# Fitting a minibinder to a mycobacterial MPT63-like protein

How can a small protein cover exposed aromatic rings while also accommodating acidic side chains and the polar backbone of nearby loops? This is the problem posed by a site on an MPT63-like domain-containing protein from Mycobacterium. Every structure and binding outcome here is computed, and none is measured.

Target sequence: MLATVAGAGCASVSDRPESSVIATTGIPVVTTAAPPTAQAEPLGATIQATIDSWAEGGQISGTAAYTVDNLRPITATNSYTEVTGTLYAVDVMVQAQTGVTTVHPWHFALRTANGTNLTPDLSAVDNGLPATDLPQGQKVSGPVAVDVPPGETIAEVVLTNGLGGTQLGRWIVG

Starting 67-residue minibinder: MELEEFRIRIIYEFEDEIYEIEVPAYIPAGGMSAKLARYMAANKVGKNLRKFVPEGAFVYNIDVVDN

Backbone model:
Amino acid sequence: MLATVAGAGCASVSDRPESSVIATTGIPVVTTAAPPTAQAEPLGATIQATIDSWAEGGQISGTAAYTVDNLRPITATNSYTEVTGTLYAVDVMVQAQTGVTTVHPWHFALRTANGTNLTPDLSAVDNGLPATDLPQGQKVSGPVAVDVPPGETIAEVVLTNGLGGTQLGRWIVG
Amino acid sequence: MELEEFRIRIIYEFEDEIYEIEVPAYIPAGGMSAKLARYMAANKVGKNLRKFVPEGAFVYNIDVVDN
Repeated sequence: MLATVAGAGCASVSDRPESSVIATTGIPVVTTAAPPTAQAEPLGATIQATIDSWAEGGQISGTAAYTVDNLRPITATNSYTEVTGTLYAVDVMVQAQTGVTTVHPWHFALRTANGTNLTPDLSAVDNGLPATDLPQGQKVSGPVAVDVPPGETIAEVVLTNGLGGTQLGRWIVG
Repeated sequence: MELEEFRIRIIYEFEDEIYEIEVPAYIPAGGMSAKLARYMAANKVGKNLRKFVPEGAFVYNIDVVDN
């Protein structure tokens, strides 16, 4: 009863009505005069977002361009990683534009069709997106891997500013 | 099977205050590279986050503390 998901039919409320920037070949500039709302773009697009974070030395903040593409099943690169469903990866590229951008695989989640955000497994791949502070002008890339339970369908990839944090953008699958 | 202890730092915000805590994670690290063992330790804390961090907290950082 409580677990029954209605799912579709919530057509009366669109997402945030308009994205402030549409990615093309260049790196778009995001204007953040209002509280952040999640941009929605197709998989493969580039979204600009600002991540405010807190590190050992205090606050850091950076604006970067995020590109997420190539959702696919993978096999873990070691025998120690426990996979209970099917391991999926997306390719992530982060281009720091201003400030210092905290990059962490847990800033990305695979969201299921019924709205569950699945947290990445940091150990599943050897050359995954690193956890690092990315200086202005630098770029980093790598896959982000998520163990997807049996029977679940991935609807989106979601960028947040940390576990439990605000959604900053999302990429629609398919 | 031999467990190795890792110390995991969590920085989080709850009710407008910043907290920094350190928690242990135990990994059977024999045969693993040091890099993999560290990732598995961080994974274990992240998968059990609610045991260390109050519901509704915003987690800024989880990383392995170097000695």

Each design makes substitutions in the running best, which is initially this minibinder.

## The helix and the loop before it

Q: Does G to Q at position 46 reduce predicted binding?

A: No, it increases it, and this design becomes the running best. Glycine in the binder helix only grazes target W106, whereas glutamine rests against target W106 and T119. The pose shifts and binder K47 loses its salt bridge to target D121, but the added packing appears to outweigh this.

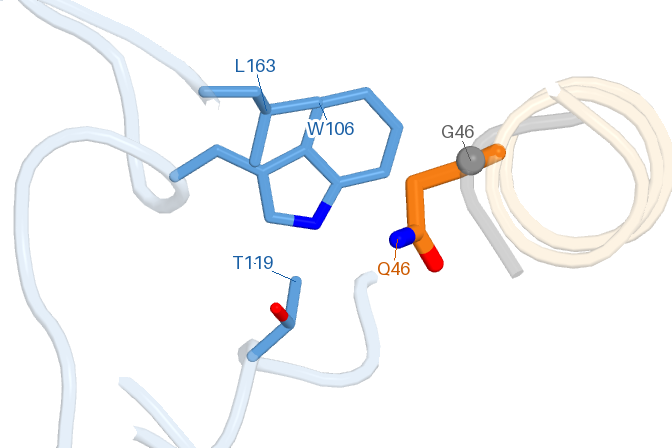
G to Q at position 46, with the old residue gray, the new one orange, and target W106, T119 and L163 blue. Dashes in these pictures mark polar contacts in a single prediction; the text follows the consensus of the predictions, so the two can differ.

Q: Does G to A at position 30 leave binding intact?

A: Yes, predicted binding is essentially untouched, and the running best stands. Either loop residue only brushes target Y80, so the extra methyl probably has little to engage.

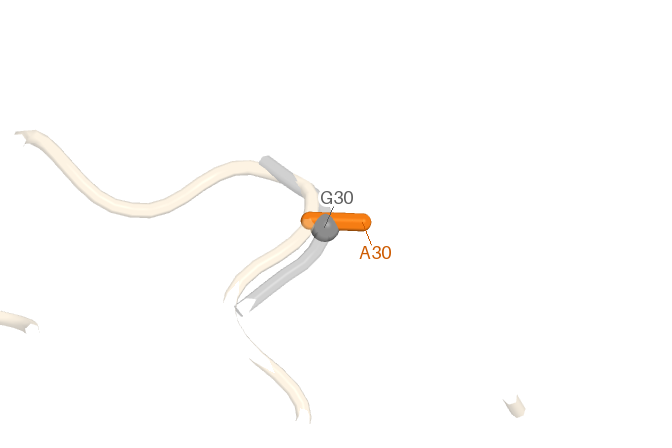
G to A at position 30, with the old binder overlaid on the new pose.

Q: Are G to Y at position 30 and A to I at position 42 tolerated together?

A: No, predicted affinity falls sharply, and neither is kept. Binder Y30 hardly reaches target Y80, while I42 presses against target W106 and L122, which alanine only skims. The pose shifts, breaking binder G31's backbone hydrogen bond to target Y80. Extra bulk may be displacing the helix.

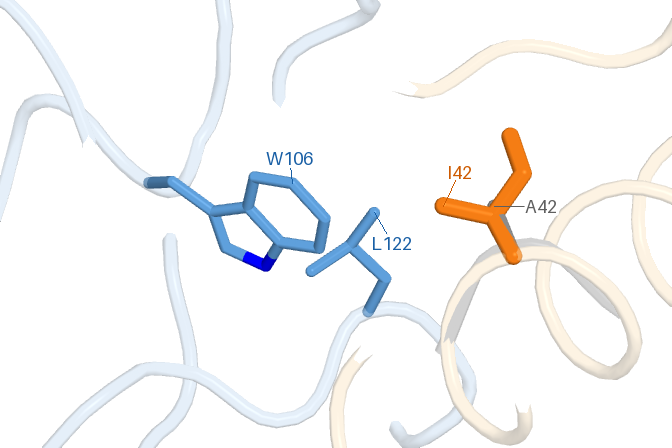
A to I at position 42, overlaid on the new pose beside target W106 and L122.

Q: Where does L to Y at position 36, with Y to I at position 39, stand against the running best?

A: Far behind in predicted binding, so it is dropped. Binder Y36 keeps leucine's packing and adds hydrogen bonds to target N78 and the S123 backbone, while I39 still meets target L122 and S123. However, binder G31 loses its bond to target Y80, and binder Q46 leaves target T119. Local gains seem to cost fit elsewhere.

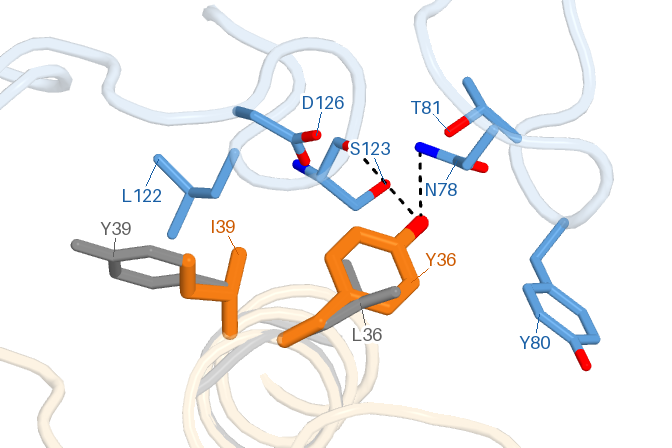
L to Y at position 36 and Y to I at position 39, overlaid near target N78, Y80, L122 and S123.

Q: How do Y to W at position 39 and N to F at position 43 affect the binder?

A: It probably underperforms the running best by a wide margin, and both are discarded. Binder N43 hydrogen bonds to target D121, S123 and the L122 backbone, which a phenyl ring cannot do. That loss is a plausible cause, but the new pose is too uncertain to interpret.

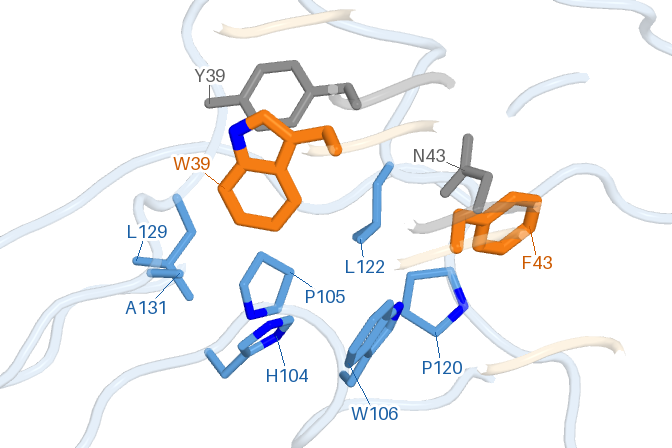
Y to W at position 39 and N to F at position 43, with target H104, W106, P120 and L122.

Q: Is N to Q at position 43, with I to L at position 62, favourable?

A: No, it is predicted to be unfavourable and is not kept. The longer binder Q43 still bonds to target D121 and the L122 backbone but misses S123. Binder L62 stays against target W106 and gains a backbone hydrogen bond to target H104. The shorter amide may fit better, though neither substitution is isolated.

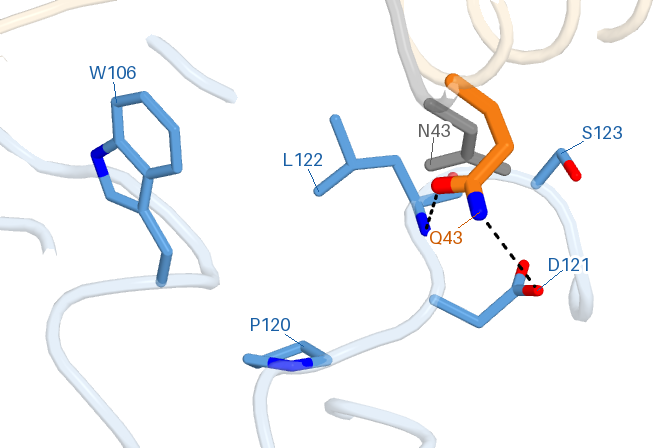
N to Q at position 43, with target D121, L122 and S123.

## Around target W54, Y80 and L122

Q: Do I to V at position 18 and M to K at position 32 reduce binding?

A: No, predicted binding holds, and the running best is unchanged. Binder V18 still touches target W54 and now pairs backbones with target I27. Binder K32 lies against target Y80, its aliphatic stem presumably standing in for methionine.

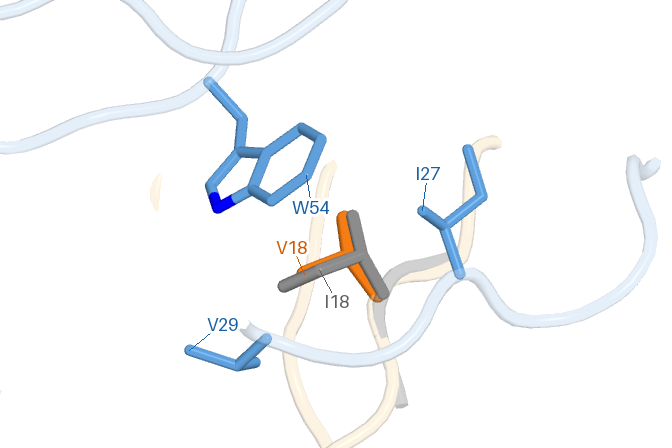
I to V at position 18, overlaid on the new pose with target I27, V29 and W54.

Q: Does Y to F at position 39 leave binding intact?

A: No, it severely impairs predicted binding, so tyrosine stays. Removing just the hydroxyl leaves no reliable pose. Binder Y39 sits against target L122 and S123 without a modelled hydrogen bond, so its contacts do not explain the drop, although polarity may matter here.

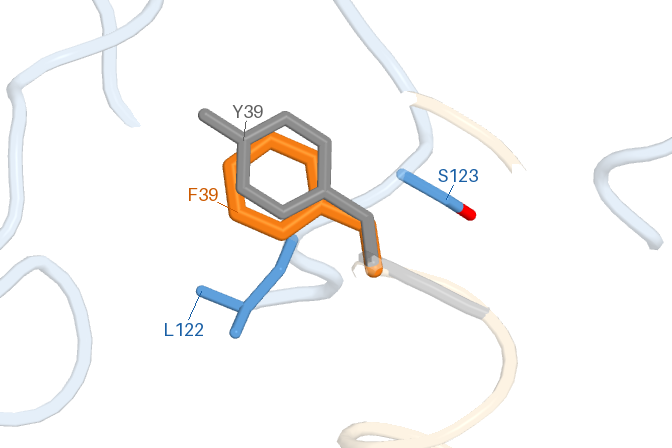
Y to F at position 39, laid onto the earlier pose beside target L122 and S123.

Q: Is G to Y at position 30 tolerated alone?

A: Yes, predicted affinity is about unchanged, and the running best keeps glycine. Like glycine, tyrosine scarcely contacts target Y80. This suggests that the earlier paired loss arises from binder I42, by itself or in combination.

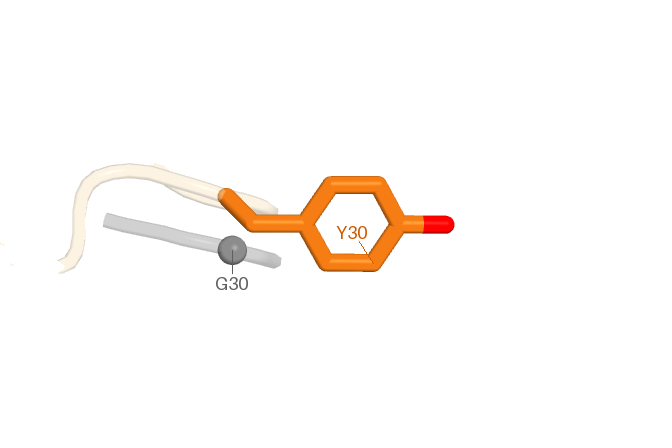
Close-up of G to Y at position 30.

Q: Where does L to R at position 36, with Q to L at position 46, stand?

A: It is predicted to fall far behind the running best and is set aside. Arginine puts charge where binder L36 nestles against target N78, Y80 and S123, and leucine removes the amide beside target W106 and T119. Either could hurt, and there is no trustworthy pose to distinguish them.

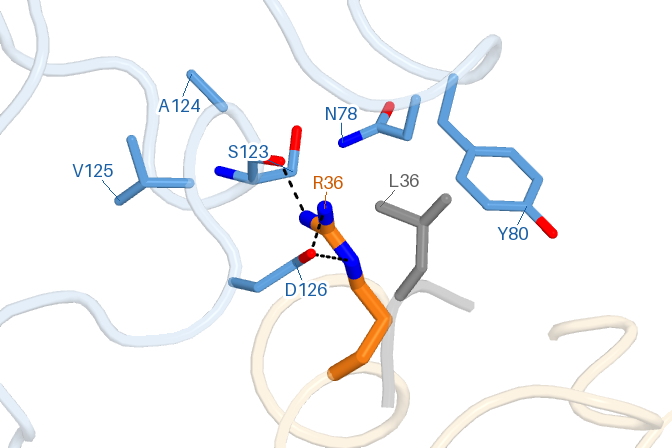
L to R at position 36, with target N78, Y80, S123 and D126.

## The strands and the neighbouring helix

Q: How do E to S at position 20 and V to I at position 59 affect the binder?

A: It probably outperforms the running best, which it replaces. Binder E20 holds a negative charge near target E56. Serine instead hydrogen bonds to that glutamate, touches target I22 and pairs backbones with the target's own S20. Binder I59 keeps valine's backbone bond and packing with target L163. Relief of repulsion is a likely explanation, though the substitutions are not separated.

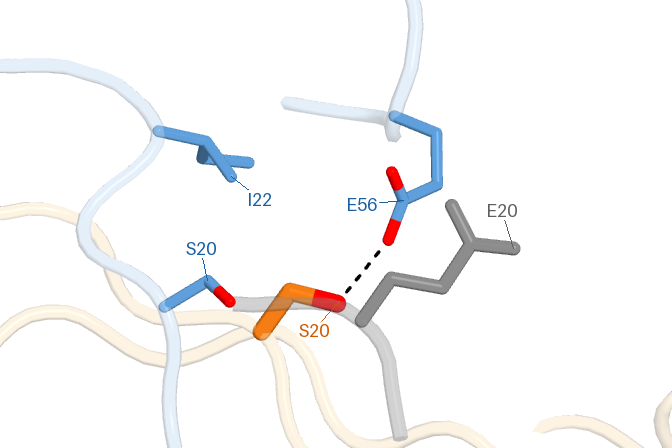
E to S at binder position 20, with target S20, I22 and E56.

Q: Is Y to N at position 39, with F to L at position 58, favourable?

A: Yes, it is predicted to be favourable, and both enter the running best. Binder N39 retains contact with target L122 and S123 and adds a hydrogen bond to the L122 backbone. Binder L58 covers target N161, G162 and G165, giving up L163 and G164. Either the new bond or the smaller side chain could account for the gain.

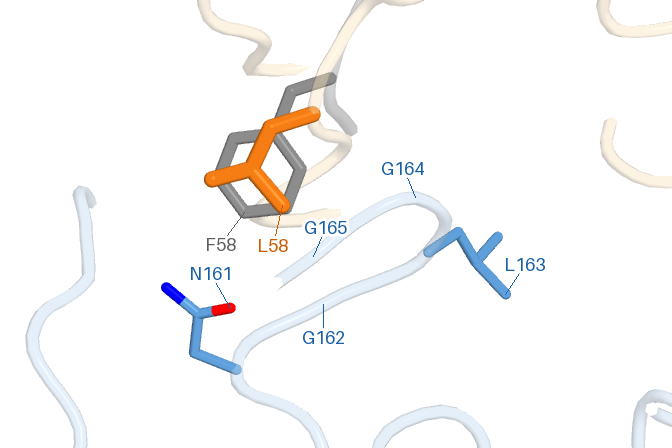
F to L at position 58, beside the target loop from N161 to G165.

Q: Do N to H at position 39 and I to V at position 59 reduce binding?

A: No, modelled binding holds, and the running best stays. Histidine preserves the hydrogen bond to the target L122 backbone, and valine preserves the pairing with target L163. Valine's adequacy hints that binder S20 drives the earlier gain.

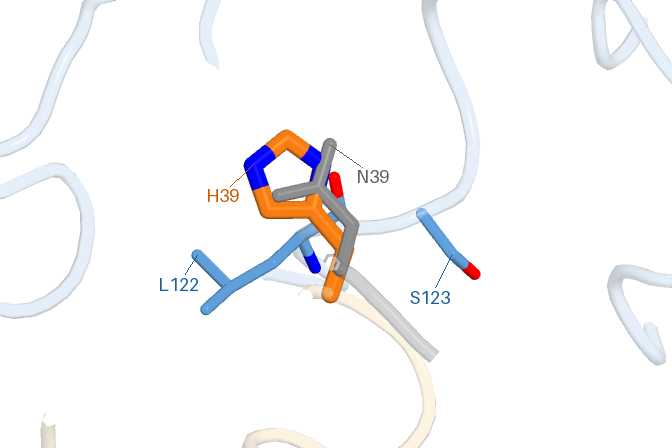
N to H at position 39, with target L122 and S123.

Q: Do E to R at position 17 and N to D at position 43 leave binding intact?

A: No, they impair predicted binding and are dropped. Binder position 17 trades a glancing contact with target T24 for packing against target V21. Binder D43 brings negative charge beside target D121 and loses the hydrogen bonds to D121 and S123, while binder N39 disengages from target L122. Repulsion is the likelier cause.

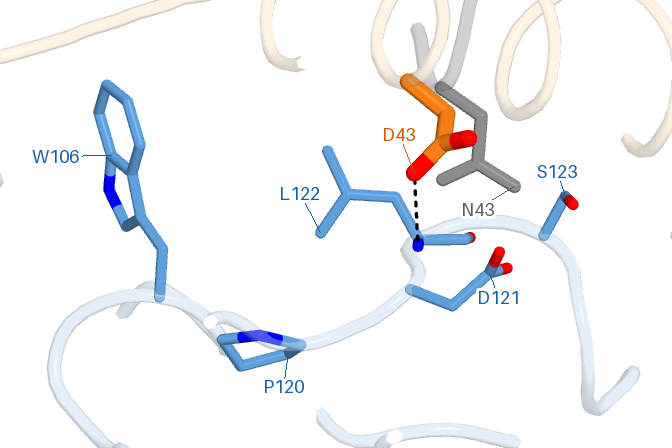
N to D at position 43, with target D121, L122 and S123.

Q: Is L to Q at position 58 tolerated without loss of affinity?

A: Yes, expected affinity is about the same, and leucine is retained. Glutamine hydrogen bonds to the target N161 backbone and lies against target G164 and G165. This glycine-rich loop apparently accepts a polar contact in place of some nonpolar packing.

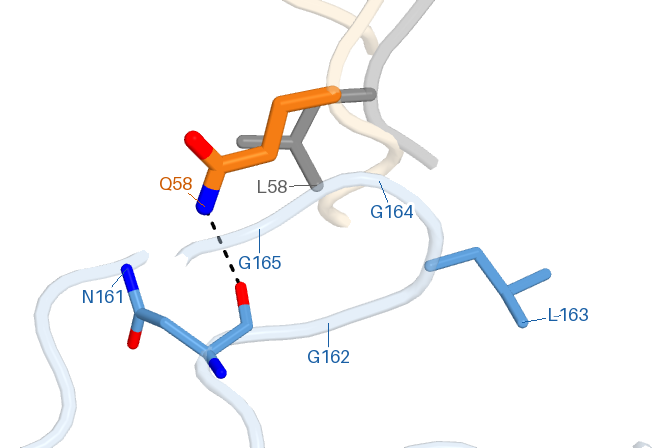
L to Q at position 58, with target N161 through G165.

Q: Where does I to F at position 18, with L to F at position 58, stand?

A: Far behind the running best in the prediction, so neither is kept. In a shifted pose, binder F18 meets target W54 but loses target V29, while binder F58 adds target G164. Since earlier running bests carry F58, the ring at position 18 is the stronger suspect, though it is never tested alone.

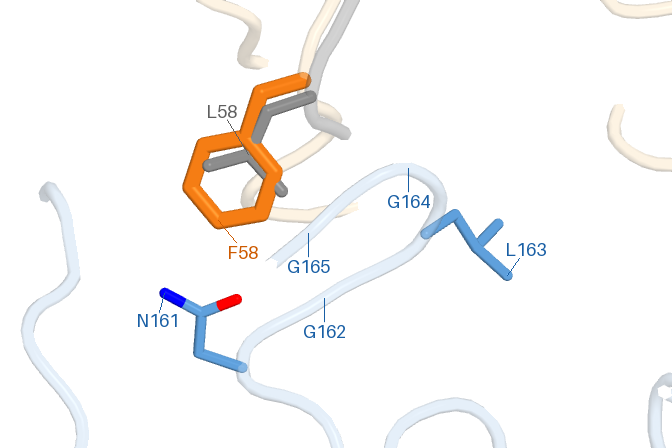
L to F at position 58, with target N161 through G165.

## The whole interface

The overall best design carries G to Q at position 46, E to S at position 20, V to I at position 59, Y to N at position 39 and F to L at position 58. It is predicted to bind far better than the start, with a confidently modelled interface.

Final sequence: MELEEFRIRIIYEFEDEIYSIEVPAYIPAGGMSAKLARNMAANKVQKNLRKFVPEGALIYNIDVVDN

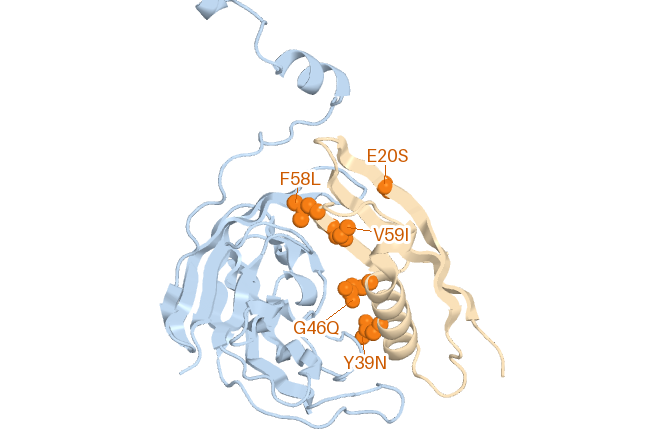
The final complex, with the target pale blue, the binder pale orange and side chains that differ from the start as orange spheres.

On the binder helix, the predictions favour neutral polar side chains: asparagine at 43 for target D121, L122 and S123, asparagine or histidine at 39 for the target L122 backbone, and glutamine at 46 against target W106 and T119. Binder M32, L36 and M40 cover target Y80, which also bonds to the binder G31 backbone.

On the strands, they favour an aliphatic residue at 18, joining binder I11 and Y60 around target W54, and serine at 20 beside target E56, which forms a salt bridge with binder R9. Leucine or glutamine suits 58, and valine or isoleucine at 59 pairs with target L163. Position 30 is permissive.

The predictions argue against phenylalanine at 39. Less certainly, because the evidence comes from paired substitutions, they also disfavour acids facing target E56 or D121, added bulk at 18, 36 or 42, and any of the tested replacements for binder N43.